How can a small protein grip a long helical surface whose chemistry changes along its length? The target, a methyl-accepting chemotaxis protein from an unclassified Marinobacter, offers greasy side chains that need covering alongside polar groups that need hydrogen-bond partners once water is displaced.

Target sequence: MADQTNLLALNAAIEAARAGEHGRGFAVVADEVRNLARRTQESTREIHAIIETLLSRSSASVLIAGEGNIAANKGLERMLEAEGMLNEITESVGNIAEMAIQMAAAVEEQSQVSEQINEQVGKISVLAADSLVQGEQTTASVQKIEIIAGELRELVVRFKQ

Starting design, an 87-residue minibinder: GGKKKKKKEKLKKEMIKLLKEILKLTSQNNKRGKKQIAAVDDVMKDIKDPKVKKALRALKNIHLGLVIGTGKMMPKIRAAIKVVKSL

A model of the two together, with the target as the first chain:
């Protein structure tokens, strides 16, 4: 379109020159039209260069997004591994805490059998009481770990999005 | 773009914080178990009754399970932190 306009303006300028003084006004207009055609052609080339830059940046963005998605999926996989490890840990600690409570009860039962053993029953009772306190603290700590692991799972889900 | 990356970086930092807190609590439980084992051993050396010794060994084994379990947990938690740092 700009090429056709340039050619038409050139033809008009040639015909205006052939007309001599009578064509001077047309020659000025023809030259302006030709100048506009050149500017239009330059602008079109600039637009194409901008479009090529945008396409290149878009392609680079797609590649970066793809790399980010791969990295995020690998991170998700590793976070699921960590979540699985934490779940196993929570379950194991829960079983250990339950065993600590059961052992404190068993030690309590043996104090009845041990009434024949004066001073040493007192030492065992102090140890059993301390073991119960430590078991309670461990249970509270595991419950806090469970809450934190739940928060971590929510963060992993949000990270996946 | 930039808002999503900044949001994910904030989530990553929070995940590391939570994992470090779990590691701290796990380490405290490991130390608690070791302390209890020492307390049981100290009492047990003064006990001659075989039934009482058996019960004290059972209690020690429970604390040993805690020490072994938390000991296995700590490197796994550290590995999880390293994984999250690489996100």
């Amino acid at each position: 379109m700009a090429d056709q306009t340039n050619l038409l303006a050139l033809n008009a300028a040639i015909e205006a020159a052939r007309a001599g003084e009578h064509g001077r006004g047309f020659a000025v207009v023809a030259d302006e039209v030709r100048n506009l055609a050149r500017r239009t052609q330059e602008s079109t080339r600039e637009i194409h260069a901008i479009i090529e830059t945008l396409l290149s940046r878009s392609s680079a963005s797609v590649l970066i997004a793809g790399e980010g998605n791969i990295a995020a999926n690998k991170g998700l996989e590793r976070m699921l591994e960590a979540e699985g490890m934490l779940n196993e840990i929570t379950e194991s600690v829960g079983n250990i805490a339950e065993m600590a409570i059961q052992m404190a009860a068993a030690v309590e039962e043996q104090s009845q059998v041990s009434e024949q053993i004066n001073e040493q029953v007192g030492k065992i009772s102090v140890l059993a009481a301390d073991s119960l306190v430590q078991g309670e603290q461990t249970t509270a700590s595991v419950q806090k770990i469970e809450i934190i692991a739940g928060e971590l799972r929510e963060l992993v889900v949000r990270f996946k999005q | 773009g930039g808002k999503k990356k900044k949001k994910k970086e904030k989530l990553k930092k929070e995940m590391i914080k939570l994992l470090k807190e779990i590691l701290k609590l796990t380490s405290q439980n490991n130390k608690r178990g070791k302390k209890q084992i020492a307390a049981v051993d100290d009492v047990m050396k003064d006990i001659k009754d075989p039934k009482v010794k058996k019960a004290l060994r059972a209690l020690k084994n429970i604390h040993l399970g805690l020490v072994i379990g938390t000991g296995k947990m700590m490197p796994k938690i550290r590995a999880a932190i390293k994984v999250v740092k690489s996100l």

The binder lays its first helix along this surface, with a few contacts from its second. Each mutant is compared with the working design, the best so far. All structures and effects on binding here are computed, not measured.

## Mutant 1: position 63

His63, in the binder's second helix, only grazes the target's Ser131. What does His63→Trp do?

Result: Predicted affinity is higher, and the edit joins the working design. The binder shifts, the tryptophan rests against the target's Ser131, Gln134 and Gly135, and binder Arg32 now reaches target Thr138. Glycine has no side chain, so it probably leaves room for the broad ring to lie close to the helix.

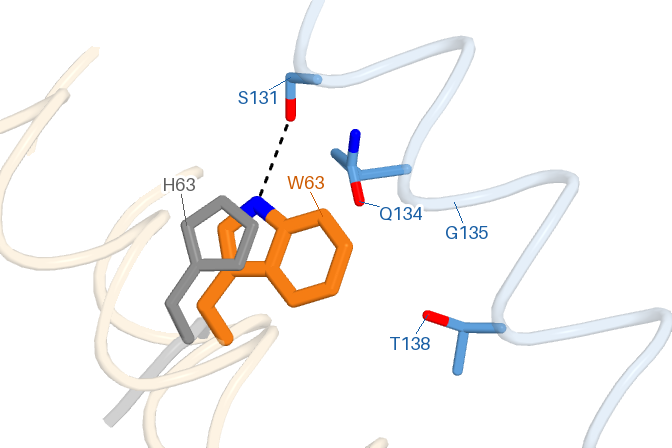
His63→Trp, with the old side chain gray, the new one orange, and the target's Ser131, Gln134, Gly135 and Thr138 blue. The close-ups each come from a single predicted structure, whose polar contacts are dashed; the text follows the consensus of the predictions, so the two can differ.

## Mutant 2: position 73

Binder Met73, also in the second helix, has no stable contact with the target. How does Met73→Asp fare?

Result: The calculation favors it, and Asp73 is carried forward with Trp63. The binder's placement changes, but the aspartate finds no steady partner either, so the contacts do not explain the gain.

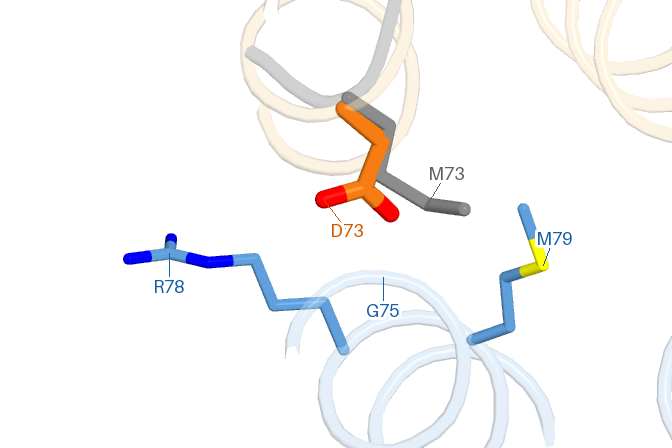
Met73→Asp, with the old binder overlaid on the new pose, near the target's Gly75, Arg78 and Met79.

## Mutant 3: position 29

Asn29, in the binder's first helix, hydrogen-bonds to the target's Ser141. What follows from Asn29→Gln, which adds one methylene?

Result: The edit is predicted to be harmful and is dropped. Glutamine keeps the bond to Ser141, packs against it and also bonds to target Thr138, while binder Arg32 gains a bond to target Gln137. These additions do not account for the loss, though a longer side chain may cost more to hold still.

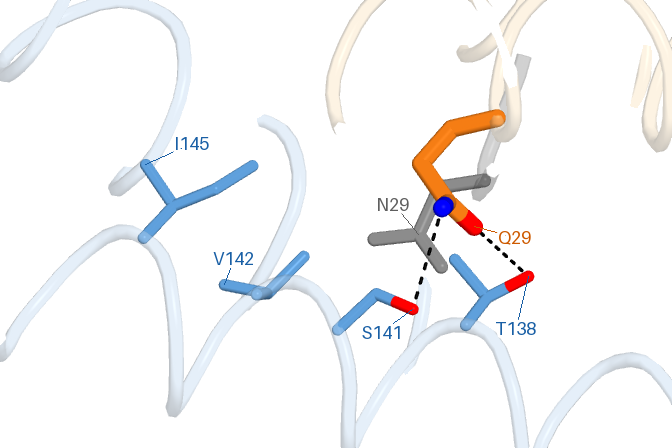
Asn29→Gln beside the target's Thr138, Ser141, Val142 and Ile145.

## Mutant 4: position 86

Binder Ser86 ends the second helix and makes no lasting target contact. What is the effect of Ser86→Asn?

Result: It is predicted to be harmless but no real help, so serine stays. Asparagine is equally unengaged, which likely makes the two small polar residues interchangeable here.

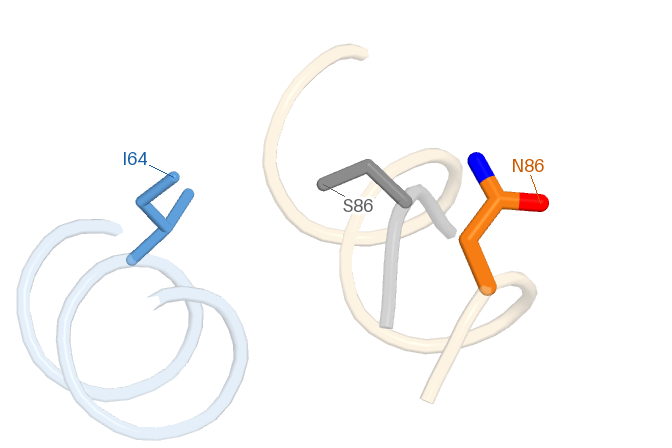
Ser86→Asn with the target's Ile64.

## Mutant 5: position 32

Arg32, in the binder's first helix, hydrogen-bonds to the target's Gln134 and Thr138 and lies against both, as well as Gln137. How does Arg32→Asn compare?

Result: Predicted affinity is lower, and arginine remains. Asparagine merely brushes Gln134. Although polar, it seems too short to span this patch.

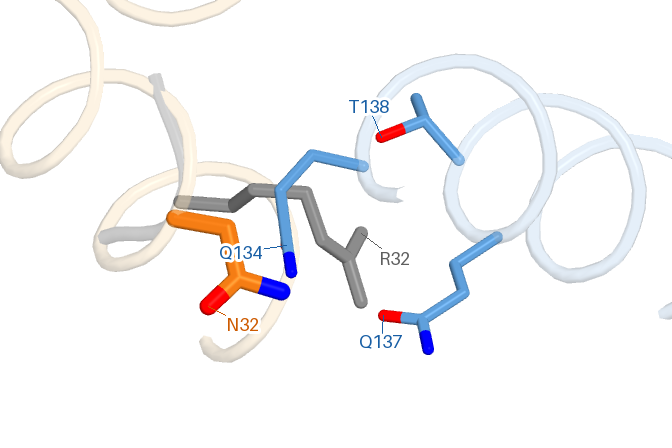
Arg32→Asn facing the target's Gln134, Gln137 and Thr138.

## Mutant 6: position 56

From the binder's second helix, Leu56 lightly touches the target's Leu127. What happens with Leu56→Lys?

Result: The calculation disfavors it, so leucine is kept. Lysine makes no steady contact. Binder Met44 gains a contact with Leu127, but binder Asp46 and Ile47 lose target Gln120, and binder Leu59 loses target Ser131. The leucine may support the packing that positions these neighbors.

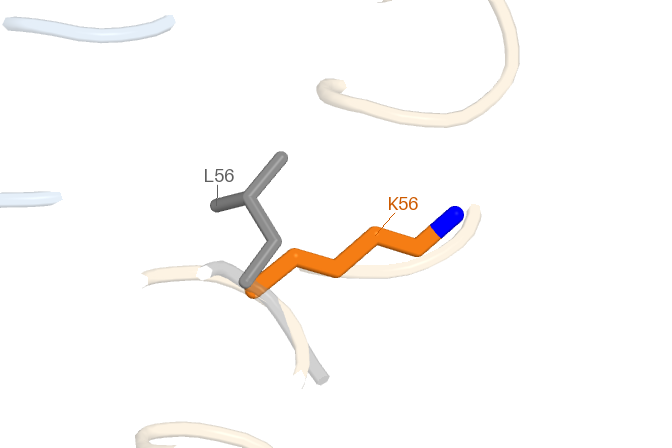
Leu56→Lys, with the old binder overlaid on the new pose and no target residue near enough to draw.

## Mutant 7: position 83

Binder Val83, late in the second helix, has no regular partner on the target. What does Val83→Phe bring?

Result: Predicted affinity is about the same, and valine stays. The ring does reach the target's Arg57, Ala60 and Ser61, but these lie off the main binding helix and perhaps offer too little nonpolar surface to reward it.

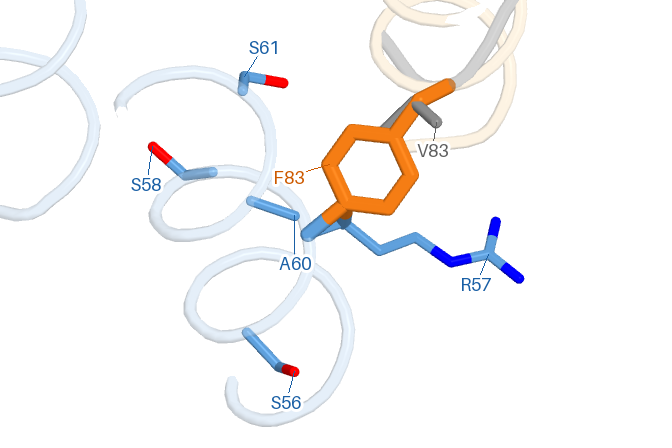
Val83→Phe, with the old binder overlaid on the new pose, near the target's Arg57, Ala60 and Ser61.

## Mutant 8: position 25

Leu25, in the binder's first helix, packs against the target's Lys144 and Ile145. How does Leu25→Arg turn out?

Result: Predicted affinity is far lower, and the edit is discarded. The mutant cannot be placed on the target with confidence, so its contacts are unknown. Plausibly, a positive charge suits neither the greasy isoleucine nor the like-charged lysine.

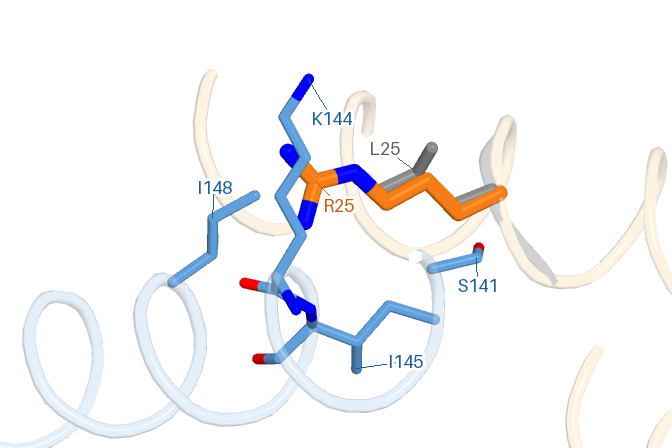
Leu25→Arg, overlaid on the earlier design's pose, beside the target's Ser141, Lys144, Ile145 and Ile148.

## Mutant 9: position 15

Met15, in the binder's first helix, nestles among the target's Leu152, Leu155, Val156 and Phe159. What comes of Met15→Leu?

Result: This swap is predicted to be harmful, and methionine is retained. Leucine touches the same residues, so the contacts alone give no reason. The flexible, unbranched methionine may simply fit among them more closely.

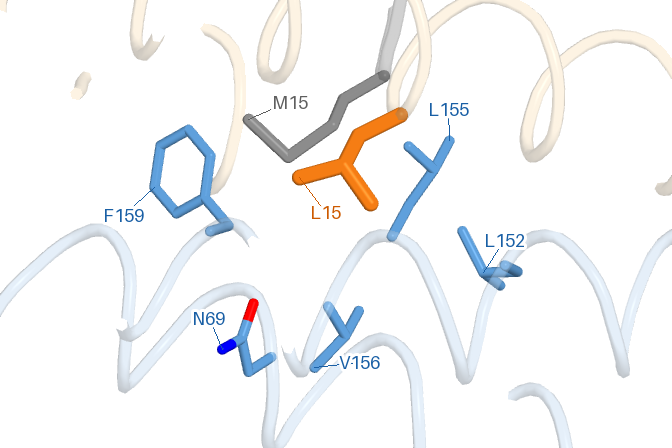
Met15→Leu among the target's Leu152, Leu155, Val156 and Phe159.

## Mutant 10: position 32

Binder Arg32 still spans the target's Gln134, Gln137 and Thr138. What about Arg32→Ser?

Result: Serine is disfavored by the calculation and is not adopted. It bonds to Gln134 but loses the rest, and target Ser131 trades a packing contact with binder Leu59 for one with binder Gln36. As with asparagine, a lack of reach is the likely problem.

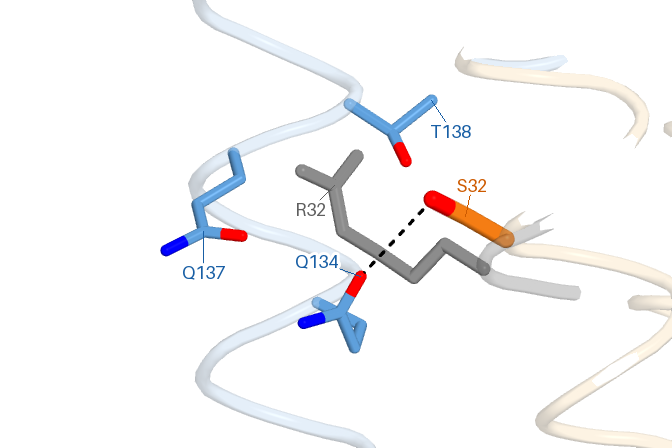
Arg32→Ser facing the target's Gln134, Gln137 and Thr138.

## Mutant 11: position 73

The binder's Asp73 has no steady contact with the target. What does Asp73→Ala do?

Result: Predicted affinity is lower, so aspartate stays. The binder shifts again, and alanine has no stable partner. Since aspartate outdoes both methionine and alanine, its negative charge may matter more than its size, perhaps by offsetting the binder's many lysines. No direct contact confirms this.

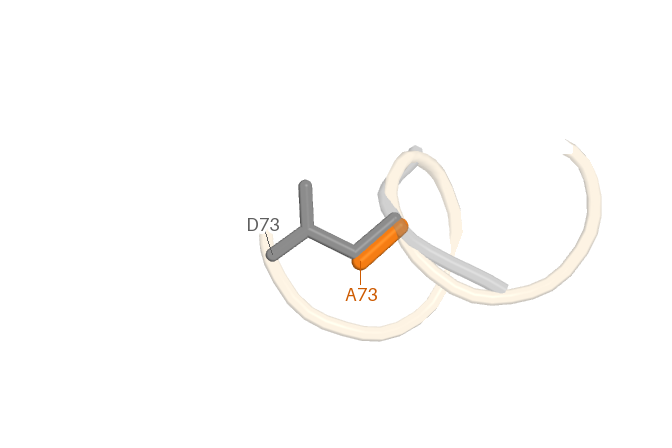
Asp73→Ala, with the old binder overlaid on the new pose and no target residue within drawing range.

## Mutant 12: position 36

Gln36, in the binder's first helix, hydrogen-bonds to the target's Asp130 and Ser131 and leans on Gln134. How does Gln36→His fare?

Result: The edit is predicted to be harmful and is set aside. Histidine bonds to and packs against Asp130 and Ser131, but it leaves Gln134, and binder Arg32 no longer packs against target Thr138. The rigid ring may fit this polar cluster less well than a flexible amide.

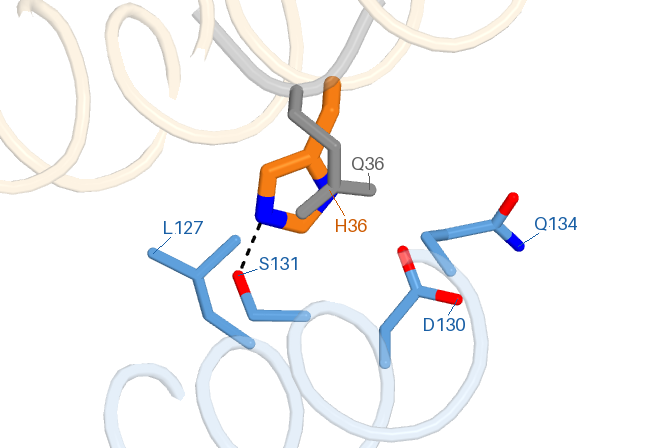
Gln36→His beside the target's Leu127, Asp130, Ser131 and Gln134.

## Mutant 13: position 76

Lys76, in the binder's second helix, does not consistently touch the target. What is the effect of Lys76→His?

Result: The calculation is essentially indifferent, and lysine remains. Histidine has no steady contact either, so there is probably little to gain or lose.

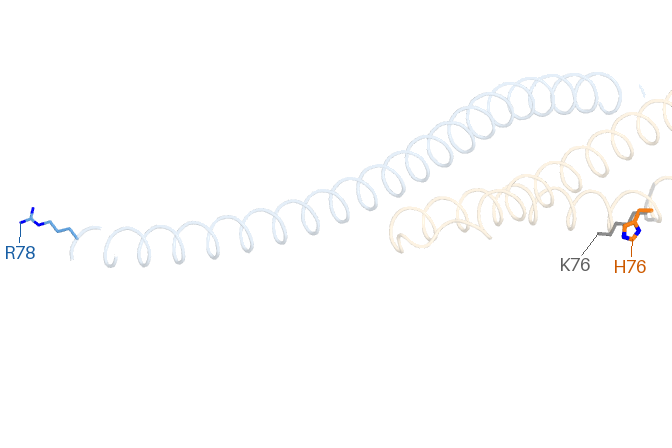
Lys76→His with the target's Arg78.

## Mutant 14: position 76

Lys76→Glu reverses the charge of that same unpartnered binder residue. What follows?

Result: Predicted affinity is roughly unchanged, as the glutamate only skims the target's Ile64, and the working design keeps lysine. Any benefit of negative charge at binder position 73 apparently does not extend here.

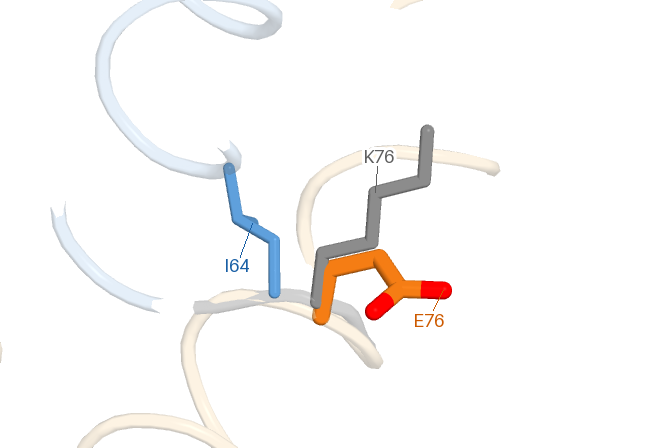
Lys76→Glu, with the old binder overlaid on the new pose, near the target's Ile64.

## Mutant 15: position 36

Binder Gln36 bonds to the target's Asp130 and Ser131 while resting on Gln134. What happens with Gln36→Lys?

Result: The calculation strongly disfavors it, and glutamine stays. Lysine forms a salt bridge with Asp130 and packs against Ser131 and Gln134, but no longer hydrogen-bonds to Ser131. The binder shifts: its Trp63 loses a hydrogen bond to Ser131 and contact with target Gly135, and its Val43 leaves target Ile124. The salt bridge seems a poor trade for that wider fit. With histidine also falling short, glutamine's particular length and shape appear to matter.

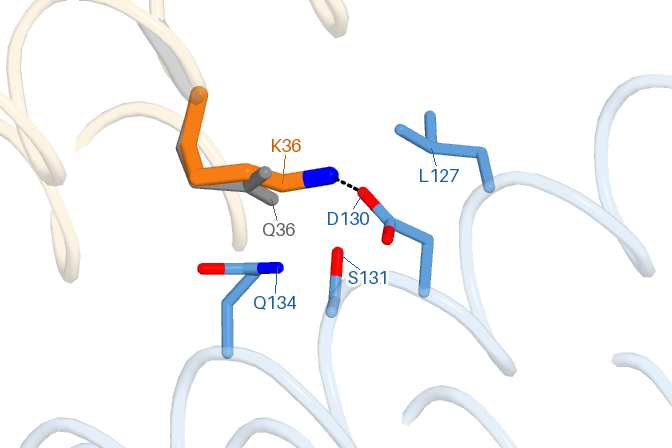
Gln36→Lys, with the old binder overlaid on the new pose, beside the target's Leu127, Asp130, Ser131 and Gln134.

## What this target wants

The best design carries His63→Trp and Met73→Asp. Its predicted affinity is far higher than the starting design's, and its interface is modelled with confidence.

Final sequence: GGKKKKKKEKLKKEMIKLLKEILKLTSQNNKRGKKQIAAVDDVMKDIKDPKVKKALRALKNIWLGLVIGTGKDMPKIRAAIKVVKSL

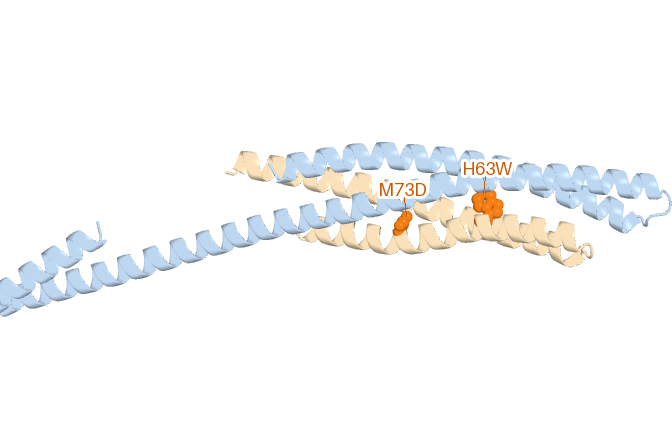
The final complex, with the target pale blue, the binder pale orange and the side chains that differ from the start as orange spheres.

The predictions favor nonpolar cover for the target's stripe from Ile145 to Phe159, supplied by binder Leu11, Met15, Leu18, Leu19, Ile22 and Leu25. Of those tested, position 15 prefers methionine to leucine, and position 25 rejects arginine. At the other end, binder Val40 and Val43 cover target Leu127, with Leu56 apparently in support.

In the polar middle, the predictions favor side chains of matching reach: binder Asn29 for target Ser141, the long Arg32 for Gln134, Gln137 and Thr138, and the neutral Gln36 for Asp130 and Ser131. They also favor the broad ring of binder Trp63 over target Gly135 and, for unclear reasons, aspartate at binder position 73. The edits tried at binder positions 76, 83 and 86 matter little.

The calculations argue against replacing Leu25 or Leu56 with a positive charge, shortening Arg32, and assuming that an extra hydrogen bond or salt bridge must improve the fit.